# Fitting an antibody to the helix and loop of a DUF1659 protein

A binder at this site has to serve two kinds of chemistry at once. An exposed helix offers small polar and aliphatic side chains that call for close shape matching, while the adjoining loop and strands present amides, charges and backbone groups that need polar partners. The target was a DUF1659 domain-containing protein from Eubacteriaceae, and the binder was an antibody Fv.

Target sequence: MAVEANIISTKMQLKLNTGLDEKGKEIIKTKTYSNVKPDAKDQVIYDIASSLAVLQQHDLEEIHRVNDTILISME

Starting design: VH: EVQLVESGPALVKPTQTLTLTCSFSGFSLSTSGVGVSWIRQPPGKALEWLALIFSSRKFTYITYSSSLKTRLTISKDTSKSQVVLTMTNMDPVDTATYYCAREVRSETEDYLDIDLWGRGTLVTVSS VL: QPVLTQPPSASGTPGQRVTISCSGSSSNIGSYPVSWYQQVPGTAPKLLIYGNSNRPSGVPDRFSGSKSATSASLAISGLQSEDEADYYCAAYYISGSLGLVFGGGTKLTVL

In silico complex, binder last:
């Protein structure tokens, strides 16, 4: 019995620095893009996210890929 | 004041590489939310965007016109307040006035605009 | 390659109102703000309208911009002889990477 992982949905997230709180810690806001093909290459996602980030009001901190993965038993 | 000035050769032969320098003052590319674009305009024709180099706190973004990307390289020297554009394999159809321009991030909305243009430099590509 | 389409020319008499259209697609004007640039012959362009409808400091309020769906419009009211220039719309787009596209330009003549 083998278990395989299938990505069933993929999201791309921009982590944006919107400033500092009263304690001087960075406030990070997340913009999420849900129409990402599960088989998209990481480099393609990074390039699109970088392009979107140039247009953002706030500085980009991180780019995240979020996969929702189903585990299936393969007999 | 805030200004940008293009410099480079006025005449280039076909197949040669063009190197243009944008020297700017009154702002810094170490500042987040500021970039420099190159735009060209053939005599009597429309504006054509070529490239952007844009500064963010953790990232420097570089992007090129898709039709010209294999011929273009853009770089910056923050300490000299300069941006350099290199364009390979020049052809007579590349004859144009070349502008560098400042792009700035909006403080209130998610977009970027060219708020200042250099005076341009005419580059003639002649056999 | 994205295209923004403008009429090649427009004209009006002093005091009148002229509009210049800019037609694009969902991937540019439909997704990103439109900017307009004025270019007096022999000079560099200058920013006239940003964010679809905003005027930078120093641009008279007789210049106005608007956007509907995938089209944008520049309106010039109270037309003056110094308004004779070329006008370009521009918008960003993302196709693998960020790009900027200009319209073909409109030559405005003040009769």
């Amino acid at each position: 019995m083998a278990v395989e992982a299938n990505i069933i949905s993929t999201k791309m997230q921009l982590k944006l620095n919107t400033g500092l709180d009263e304690k001087g810690k960075e406030i990070i806001k997340t913009k999420t893009y849900s129409n990402v093909k599960p088989d998209a290459k990481d480099q393609v996602i990074y390039d699109i996210a970088s392009s979107l980030a140039v247009l953002q009001q706030h500085d980009l901190e991180e780019i995240h890929r979020v996969n929702d993965t189903i585990l299936i038993s393969m007999e | 004041e805030v200004q940008l000035v293009e410099s480079g050769p006025a005449l280039v032969k076909p197949t040669q590489t063009l190197t243009l320098t944008c020297s700017f003052s009154g702002f810094s590319l170490s500042t987040s939310g500021v970039g420099v674009s190159w735009i060209r305009q053939p005599p009597g024709k429309a504006l054509e965007w070529l490239a952007l180099i844009f500064s963010s706190r953790k990232f420097t973004y570089i992007t090129y016109s898709s039709s010209l990307k294999t011929r273009l390289t853009i770089s910056k020297d923050t300490s000299k307040s300069q941006v350099v554009l290199t364009m390979t394999n020049m052809d007579p159809v590349d004859t144009a006035t070349y502008y560098c321009a400042r792009e700035v991030r909006s403080e209130t909305e998610d977009y970027l605009d060219i708020d200042l243009w250099g005076r341009g430099t005419l580059v003639t590509v002649s056999s | 390659q994205p295209v923004l389409t403008q009429p090649p020319s427009a004209s009006g008499t002093p005091g009148q109102r002229v509009t210049i259209s800019c037609s694009g697609s969902s991937s540019n004007i439909g997704s990103y703000p439109v900017s307009w640039y004025q270019q007096v012959p022999g000079t560099a362009p200058k920013l006239l309208i940003y964010g679809n409808s905003n005027r930078p400091s120093g641009v008279p309020d007789r210049f106005s911009g608007s956007k509907s769906a995938t089209s944008a419009s520049l309106a010039i009211s109270g037309l003056q002889s110094e308004d004779e220039a070329d006008y370009y719309c521009a918008a960003y787009y993302i196709s693998g990477s960020l790009g900027l596209v200009f319209g073909g330009g409109t030559k405005l003549t003040v009769l």

Every structure and every effect on binding described here was predicted by computation, and none was measured. Residues are numbered sequentially along each chain rather than by an antibody convention. Each candidate was made from the incumbent, the best design up to that point, and compared with it.

At the start, light Y32, Y92, I94 and L98 covered the helix around target S51, L52, V54 and L55. Heavy CDR-H2 reached from that helix to target E61, while CDR-H3 met the loop at target Q56, Q57 and D59, as well as K31 on a strand.

## Heavy Y61->T

The modelled interaction got stronger. In CDR-H2, the tyrosine had rested against target S50 and V54, and threonine kept that packing with a much smaller side chain. Heavy F59 now also reached target Y46 and I63, although heavy R57 lost its contact with target D59. Threonine's methyl and hydroxyl suit a valine beside a serine, and removing the ring may have let the loop settle closer. This candidate became the incumbent.

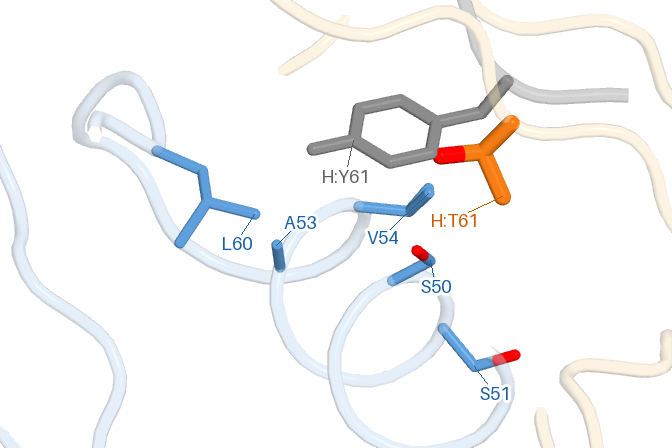
Heavy Y61->T near target S50, S51, A53, V54 and L60, with the old side chain in gray, the new one in orange and target residues in blue. Here and below, any dashes link polar atoms that lie close in one sampled model; the text goes by what most predictions agree on, which may be fewer bonds.

## Light L98->F

Computed binding went down. The CDR-L3 leucine had fitted against target S51, V54 and L55 while its backbone hydrogen-bonded to target S51. Phenylalanine touched the same residues but lost the hydrogen bond, and light I94 came away from target S51. The larger, flat ring probably pushed the loop off the helix, so leucine stayed.

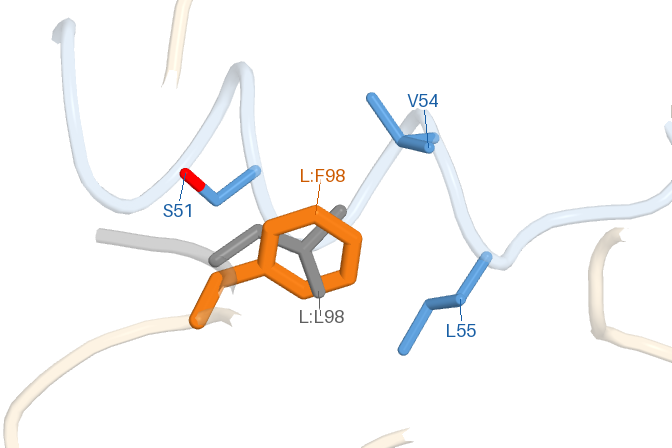
Light L98->F beside target S51, V54 and L55.

## Heavy E107->A

Predicted binding was essentially unchanged. In the incumbent this CDR-H3 glutamate only grazed target Q57, as did the alanine that replaced it. Heavy R105 gained a hydrogen bond to the backbone of target Q56, without evident benefit. The carboxylate appeared dispensable, but the incumbent was kept.

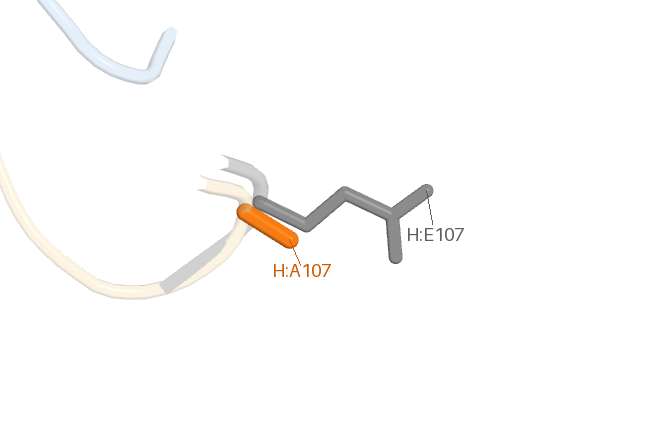
Heavy E107->A, with no target residue near enough to be drawn.

## Heavy K58->H + light L98->G

The modelled interaction became far weaker, and the antibody could not be placed reliably on the target. Heavy K58 had formed a salt bridge with target E61, which a shorter, mostly neutral histidine would struggle to maintain. Glycine removed the light L98 side chain that covered the helix. Either loss could have contributed, and both substitutions were dropped.

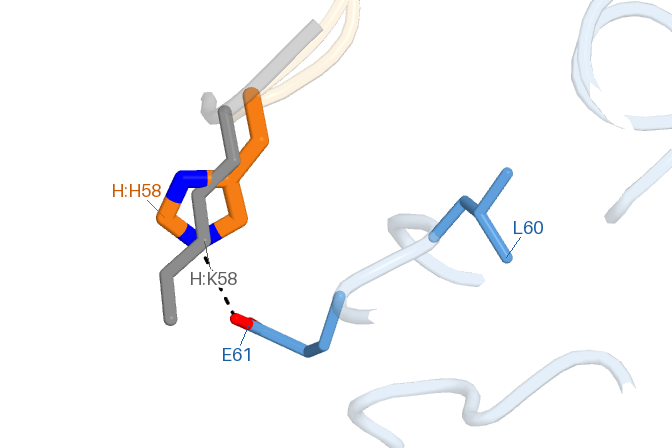
Heavy K58->H near target L60 and E61.

## Heavy R57->K + light G96->A

Computed binding held about level. In CDR-H2, heavy R57 had formed salt bridges with target E26 and E61, whereas lysine lay against target D59 instead. Light position 96, in CDR-L3, skimmed target D47 and I48 both before and after. The salt bridges may have been worth little, as is common where water competes for exposed charges. Neither substitution was kept.

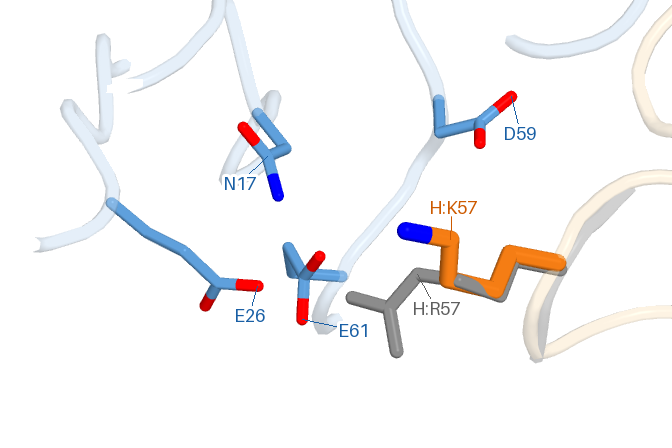
Heavy R57->K among target N17, E26, D59 and E61.

## Heavy R57->G + heavy E109->K

The modelled interaction was about as strong as the incumbent's. Glycine gave up the arginine's salt bridges, and heavy K58 also let go of target E61. New hydrogen bonds, from heavy S56 and T61 to the backbone of target L60 and S50 respectively, may have compensated. Heavy position 109 stayed at the fringe of target Q57 despite its reversed charge. The incumbent remained, though its charge pairs along this edge looked replaceable.

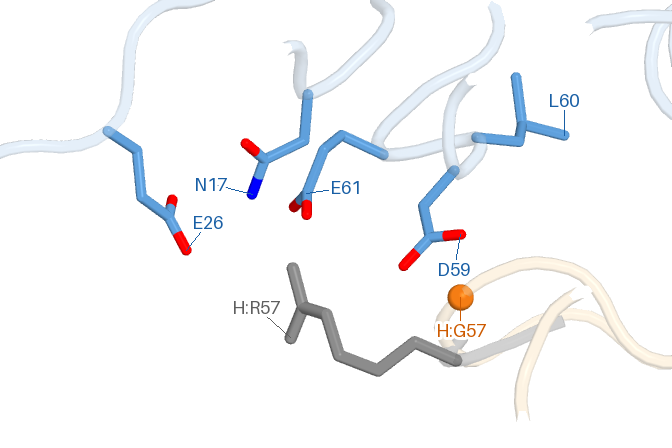
Heavy R57->G with target N17, E26, D59, L60 and E61.

## Heavy T108->D + light Y32->F

This pair lowered computed binding. Light position 32, in CDR-L1, still leaned on target L55 without its hydroxyl, and heavy position 108 remained marginal to target Q57. Heavy R105 moved its hydrogen bond from the backbone of target Q57 to that of Q56. An extra negative charge in an already acidic CDR-H3 might have disturbed the loop, but the contacts did not clearly explain the decline. The pair was discarded.

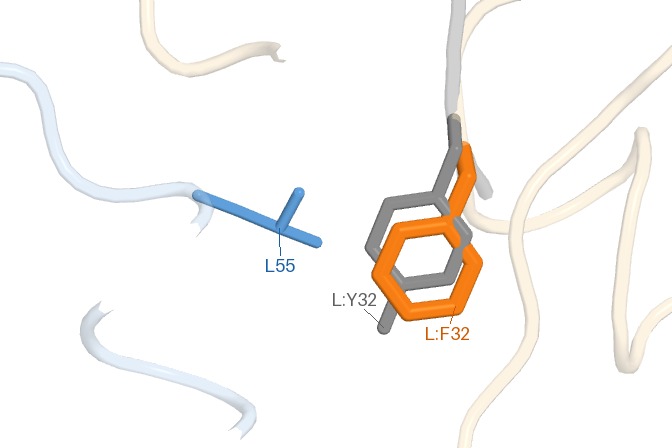
Light Y32->F next to target L55.

## Heavy L52->K + light Y32->M

Computed binding fell sharply, and no trustworthy bound arrangement emerged. Heavy L52, in CDR-H2, had been just within reach of target V54, so lysine may have put a charge in a poorly hydrated, nonpolar spot. Methionine replaced the rigid ring against target L55 with a flexible chain. Their effects could not be separated, and neither was carried forward.

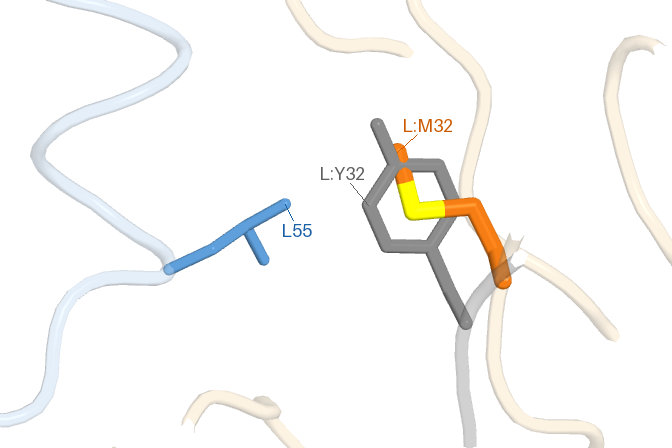
Light Y32->M and the nearby target L55.

## Heavy T61->P + light Y92->W

The modelled interaction weakened greatly. Proline still met target S50 and V54, and tryptophan in CDR-L3 still met target L55. However, heavy R105 lost its packing against target Q56 and shifted its hydrogen bond from the Q57 backbone to that of Q56, while light I94 left target S51. New contacts from heavy R57 and L112 did not make up the difference. Proline's backbone constraint or tryptophan's bulk could have distorted the fit, and the incumbent stood.

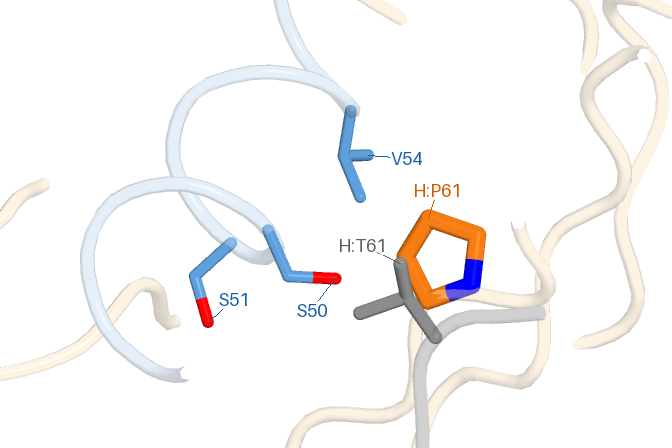
Heavy T61->P beside target S50, S51 and V54.

## Heavy F59->V + heavy D110->T

Predicted binding dropped steeply, leaving the position of the antibody uncertain. Heavy F59 had spanned target Y46, L60, E61 and I63, a patch that valine is probably too small to cover. Heavy D110, in CDR-H3, had formed a salt bridge with target K31, rested against Q56 and hydrogen-bonded to the Q57 backbone. Neutral threonine could not supply that charge. Both original residues were retained, with the cost of each substitution unresolved.

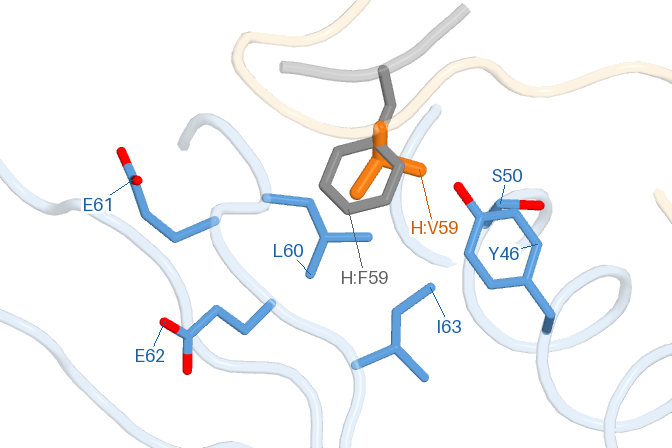
Heavy F59->V with target Y46, S50, L60, E61, E62 and I63.

## Heavy E107->A + heavy Y111->R

Computed binding went up. Heavy Y111 had made only glancing contact with target L55 in the incumbent, whereas arginine formed a backbone-to-backbone hydrogen bond with it, as seen in the starting design. The backbone of heavy E109 also bonded to target Q57, while heavy F59 lost target I63 and heavy A107 stayed peripheral.

Because E107->A alone had made little difference on the same incumbent, the gain pointed to Y111->R, at least in alanine's company. The new bonds used the antibody's main chain, suggesting that arginine helped by changing how CDR-H3 sat. Both substitutions entered the new incumbent.

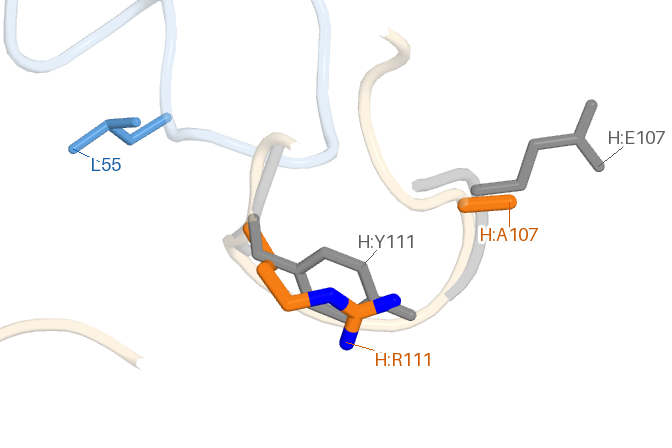
Heavy Y111->R and heavy E107->A, shown with target L55.

## Heavy G33->K + heavy R105->K

There was no appreciable change in computed binding. Heavy R105 had lain along target Q56 and Q57, bonded to the Q57 backbone and formed a salt bridge with D59. Lysine kept the packing, added target V54 and bonded to the backbone of target A53 and Q56, but lacked the salt bridge. Heavy K33, in CDR-H1, merely brushed target Q57. With smaller gains and losses elsewhere, one polar network seemed to have been traded for a comparable one, and the incumbent stayed.

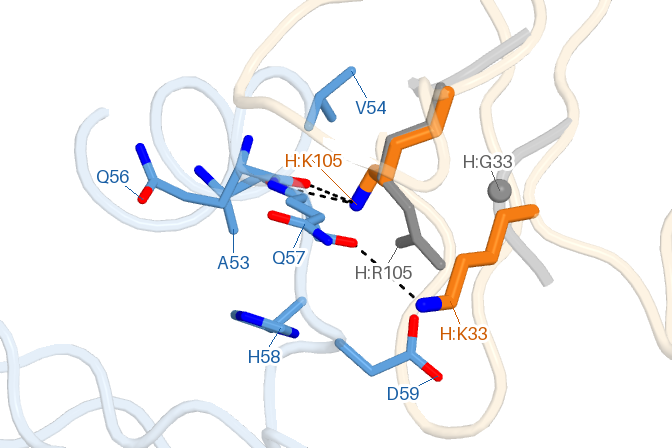
Heavy R105->K and heavy G33->K around target A53, V54, Q56, Q57, H58 and D59.

## Heavy D110->E

The modelled interaction got weaker. Glutamate preserved the salt bridge with target K31 but lost aspartate's packing against target Q56 and its hydrogen bond to the Q57 backbone. Heavy E109 also lost its bond to target Q57, heavy L112 slid from target L55 to V54, and light Y92 left target L55. Charge alone was evidently insufficient: the extra methylene probably displaced the loop. Aspartate was kept.

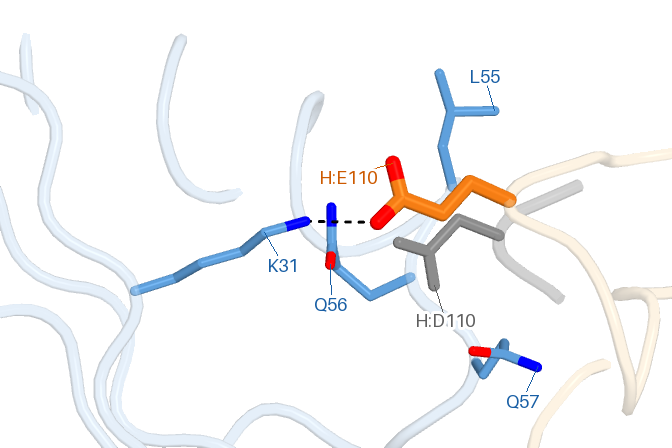
Heavy D110->E with target K31, L55, Q56 and Q57.

## Heavy S106->E + heavy D110->F

A large fall in computed binding followed. Phenylalanine only grazed target L55 and Q57, making none of aspartate's polar bonds, and heavy position 106 lost its faint contact with target Q57. Heavy R105 also gave up its packing against target Q56 and its bond to the Q57 backbone. The result fitted a need for a short acid at heavy 110, although the new glutamate may have added to the loss. Neither substitution was adopted.

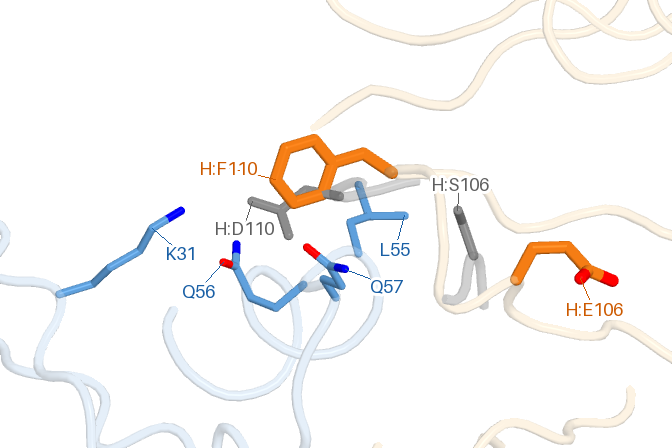
Heavy D110->F and heavy S106->E near target K31, L55, Q56 and Q57.

## Heavy D110->T + light L98->I

This candidate's modelled interaction was much weaker. Isoleucine reproduced leucine's helix contacts, including the backbone hydrogen bond to target S51. Threonine, by contrast, rested on target L55 and abandoned target K31, Q56 and Q57, while heavy R105 again lost its Q56 packing and Q57 backbone bond. That pattern made heavy 110 the likelier cause, without proving isoleucine harmless. The incumbent was unchanged.

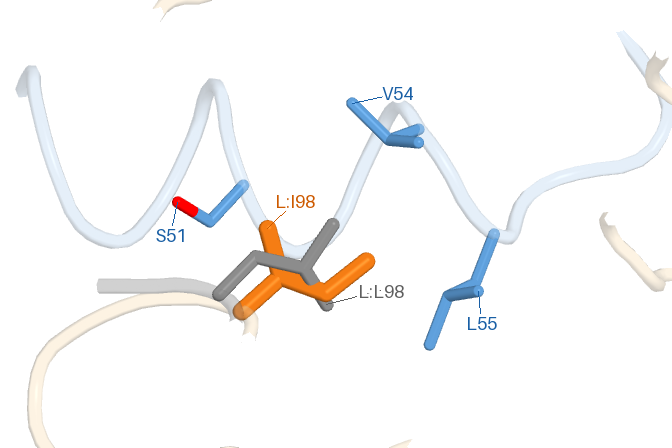
Light L98->I beside target S51, V54 and L55.

## Heavy V104->R

Computed binding hardly moved. Neither valine nor arginine at this CDR-H3 position made lasting contact with the target. Added positive charge apparently offered little without a partner in reach, and valine remained.

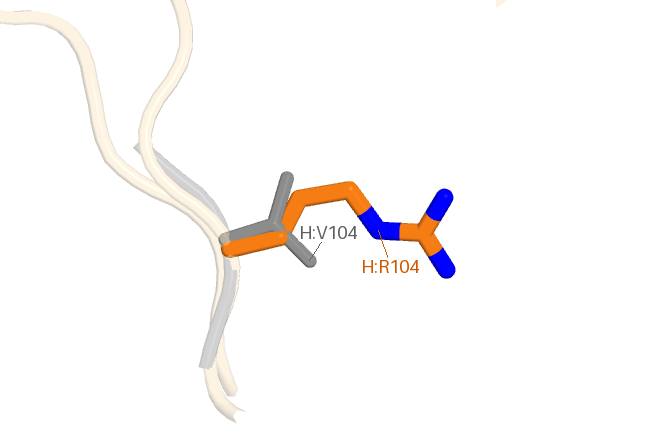
Heavy V104->R, with no target residue close enough to appear.

## Heavy E103->G + heavy L112->F

The modelled interaction strengthened. In CDR-H3, heavy L112 had contacted target L55, whereas phenylalanine settled against target V54. Heavy L52 closed in on that valine too, heavy F59 regained target I63, and heavy T61 added a hydrogen bond to the target S50 backbone. Heavy E109 lost its bond to target Q57.

Neither residue at heavy 103 steadily touched the target. The ring may have filled space around the helix, and glycine may have supplied room or flexibility, but neither was tested alone. The pair was carried forward.

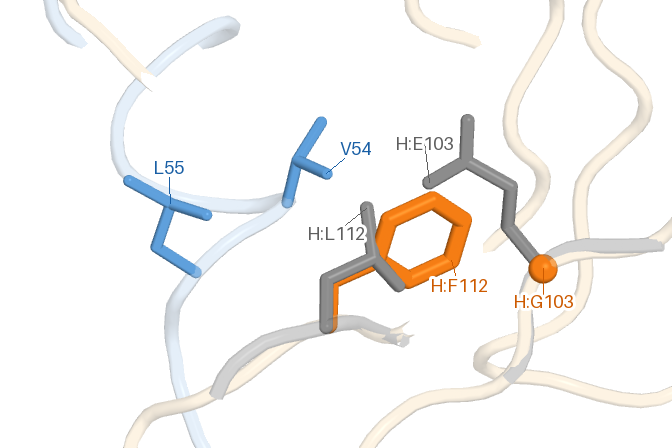
Heavy L112->F and heavy E103->G with target V54 and L55.

## The resulting design

That candidate was the best overall, with a confidently modelled interface and far stronger predicted binding than the start. It carried heavy Y61->T + E103->G + E107->A + Y111->R + L112->F and an unchanged light chain.

Final design: VH: EVQLVESGPALVKPTQTLTLTCSFSGFSLSTSGVGVSWIRQPPGKALEWLALIFSSRKFTTITYSSSLKTRLTISKDTSKSQVVLTMTNMDPVDTATYYCARGVRSATEDRFDIDLWGRGTLVTVSS VL: QPVLTQPPSASGTPGQRVTISCSGSSSNIGSYPVSWYQQVPGTAPKLLIYGNSNRPSGVPDRFSGSKSATSASLAISGLQSEDEADYYCAAYYISGSLGLVFGGGTKLTVL

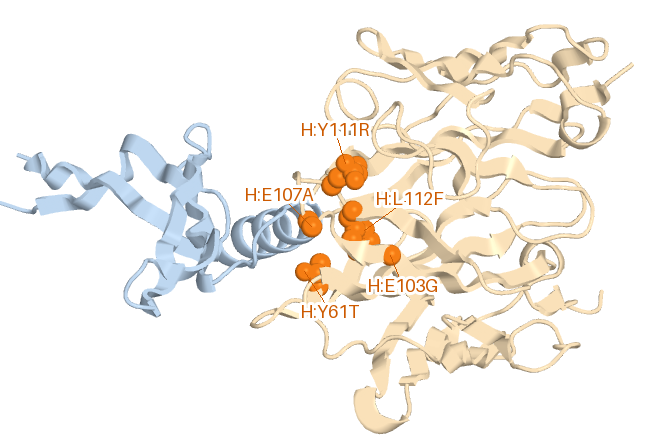
The final complex, with the target in pale blue, the binder in pale orange and side chains that differ from the start as orange spheres.

## What this target wants from a binder

The predictions favored a snug, largely nonpolar cover over target S51, V54 and L55. That meant a compact threonine at heavy 61, which also hydrogen-bonded to target S50, and leucine rather than phenylalanine at light 98. Heavy L52, F54 and F112 surrounded target V54, light Y32 and Y92 met target L55, and heavy F59 extended the cover to target Y46, L60 and I63. Support for these last positions came from contacts or paired substitutions, so it was less direct.

At the loop, the predictions favored aspartate at heavy 110, short enough to engage target K31 and the Q57 backbone together. They also favored arginine over tyrosine at heavy 111, and accepted either arginine or lysine at heavy 105. Charges at heavy 57, 104, 107 and 109 appeared to matter little.

The models argued against lengthening or neutralizing heavy D110, crowding light 98, and treating a chemically similar side chain as automatically safe. Proline at heavy 61, lysine at heavy 52, a smaller residue at heavy 59, glycine at light 98 and replacements for the light-chain tyrosines also warranted caution, since each appeared only in a pair that lowered computed binding.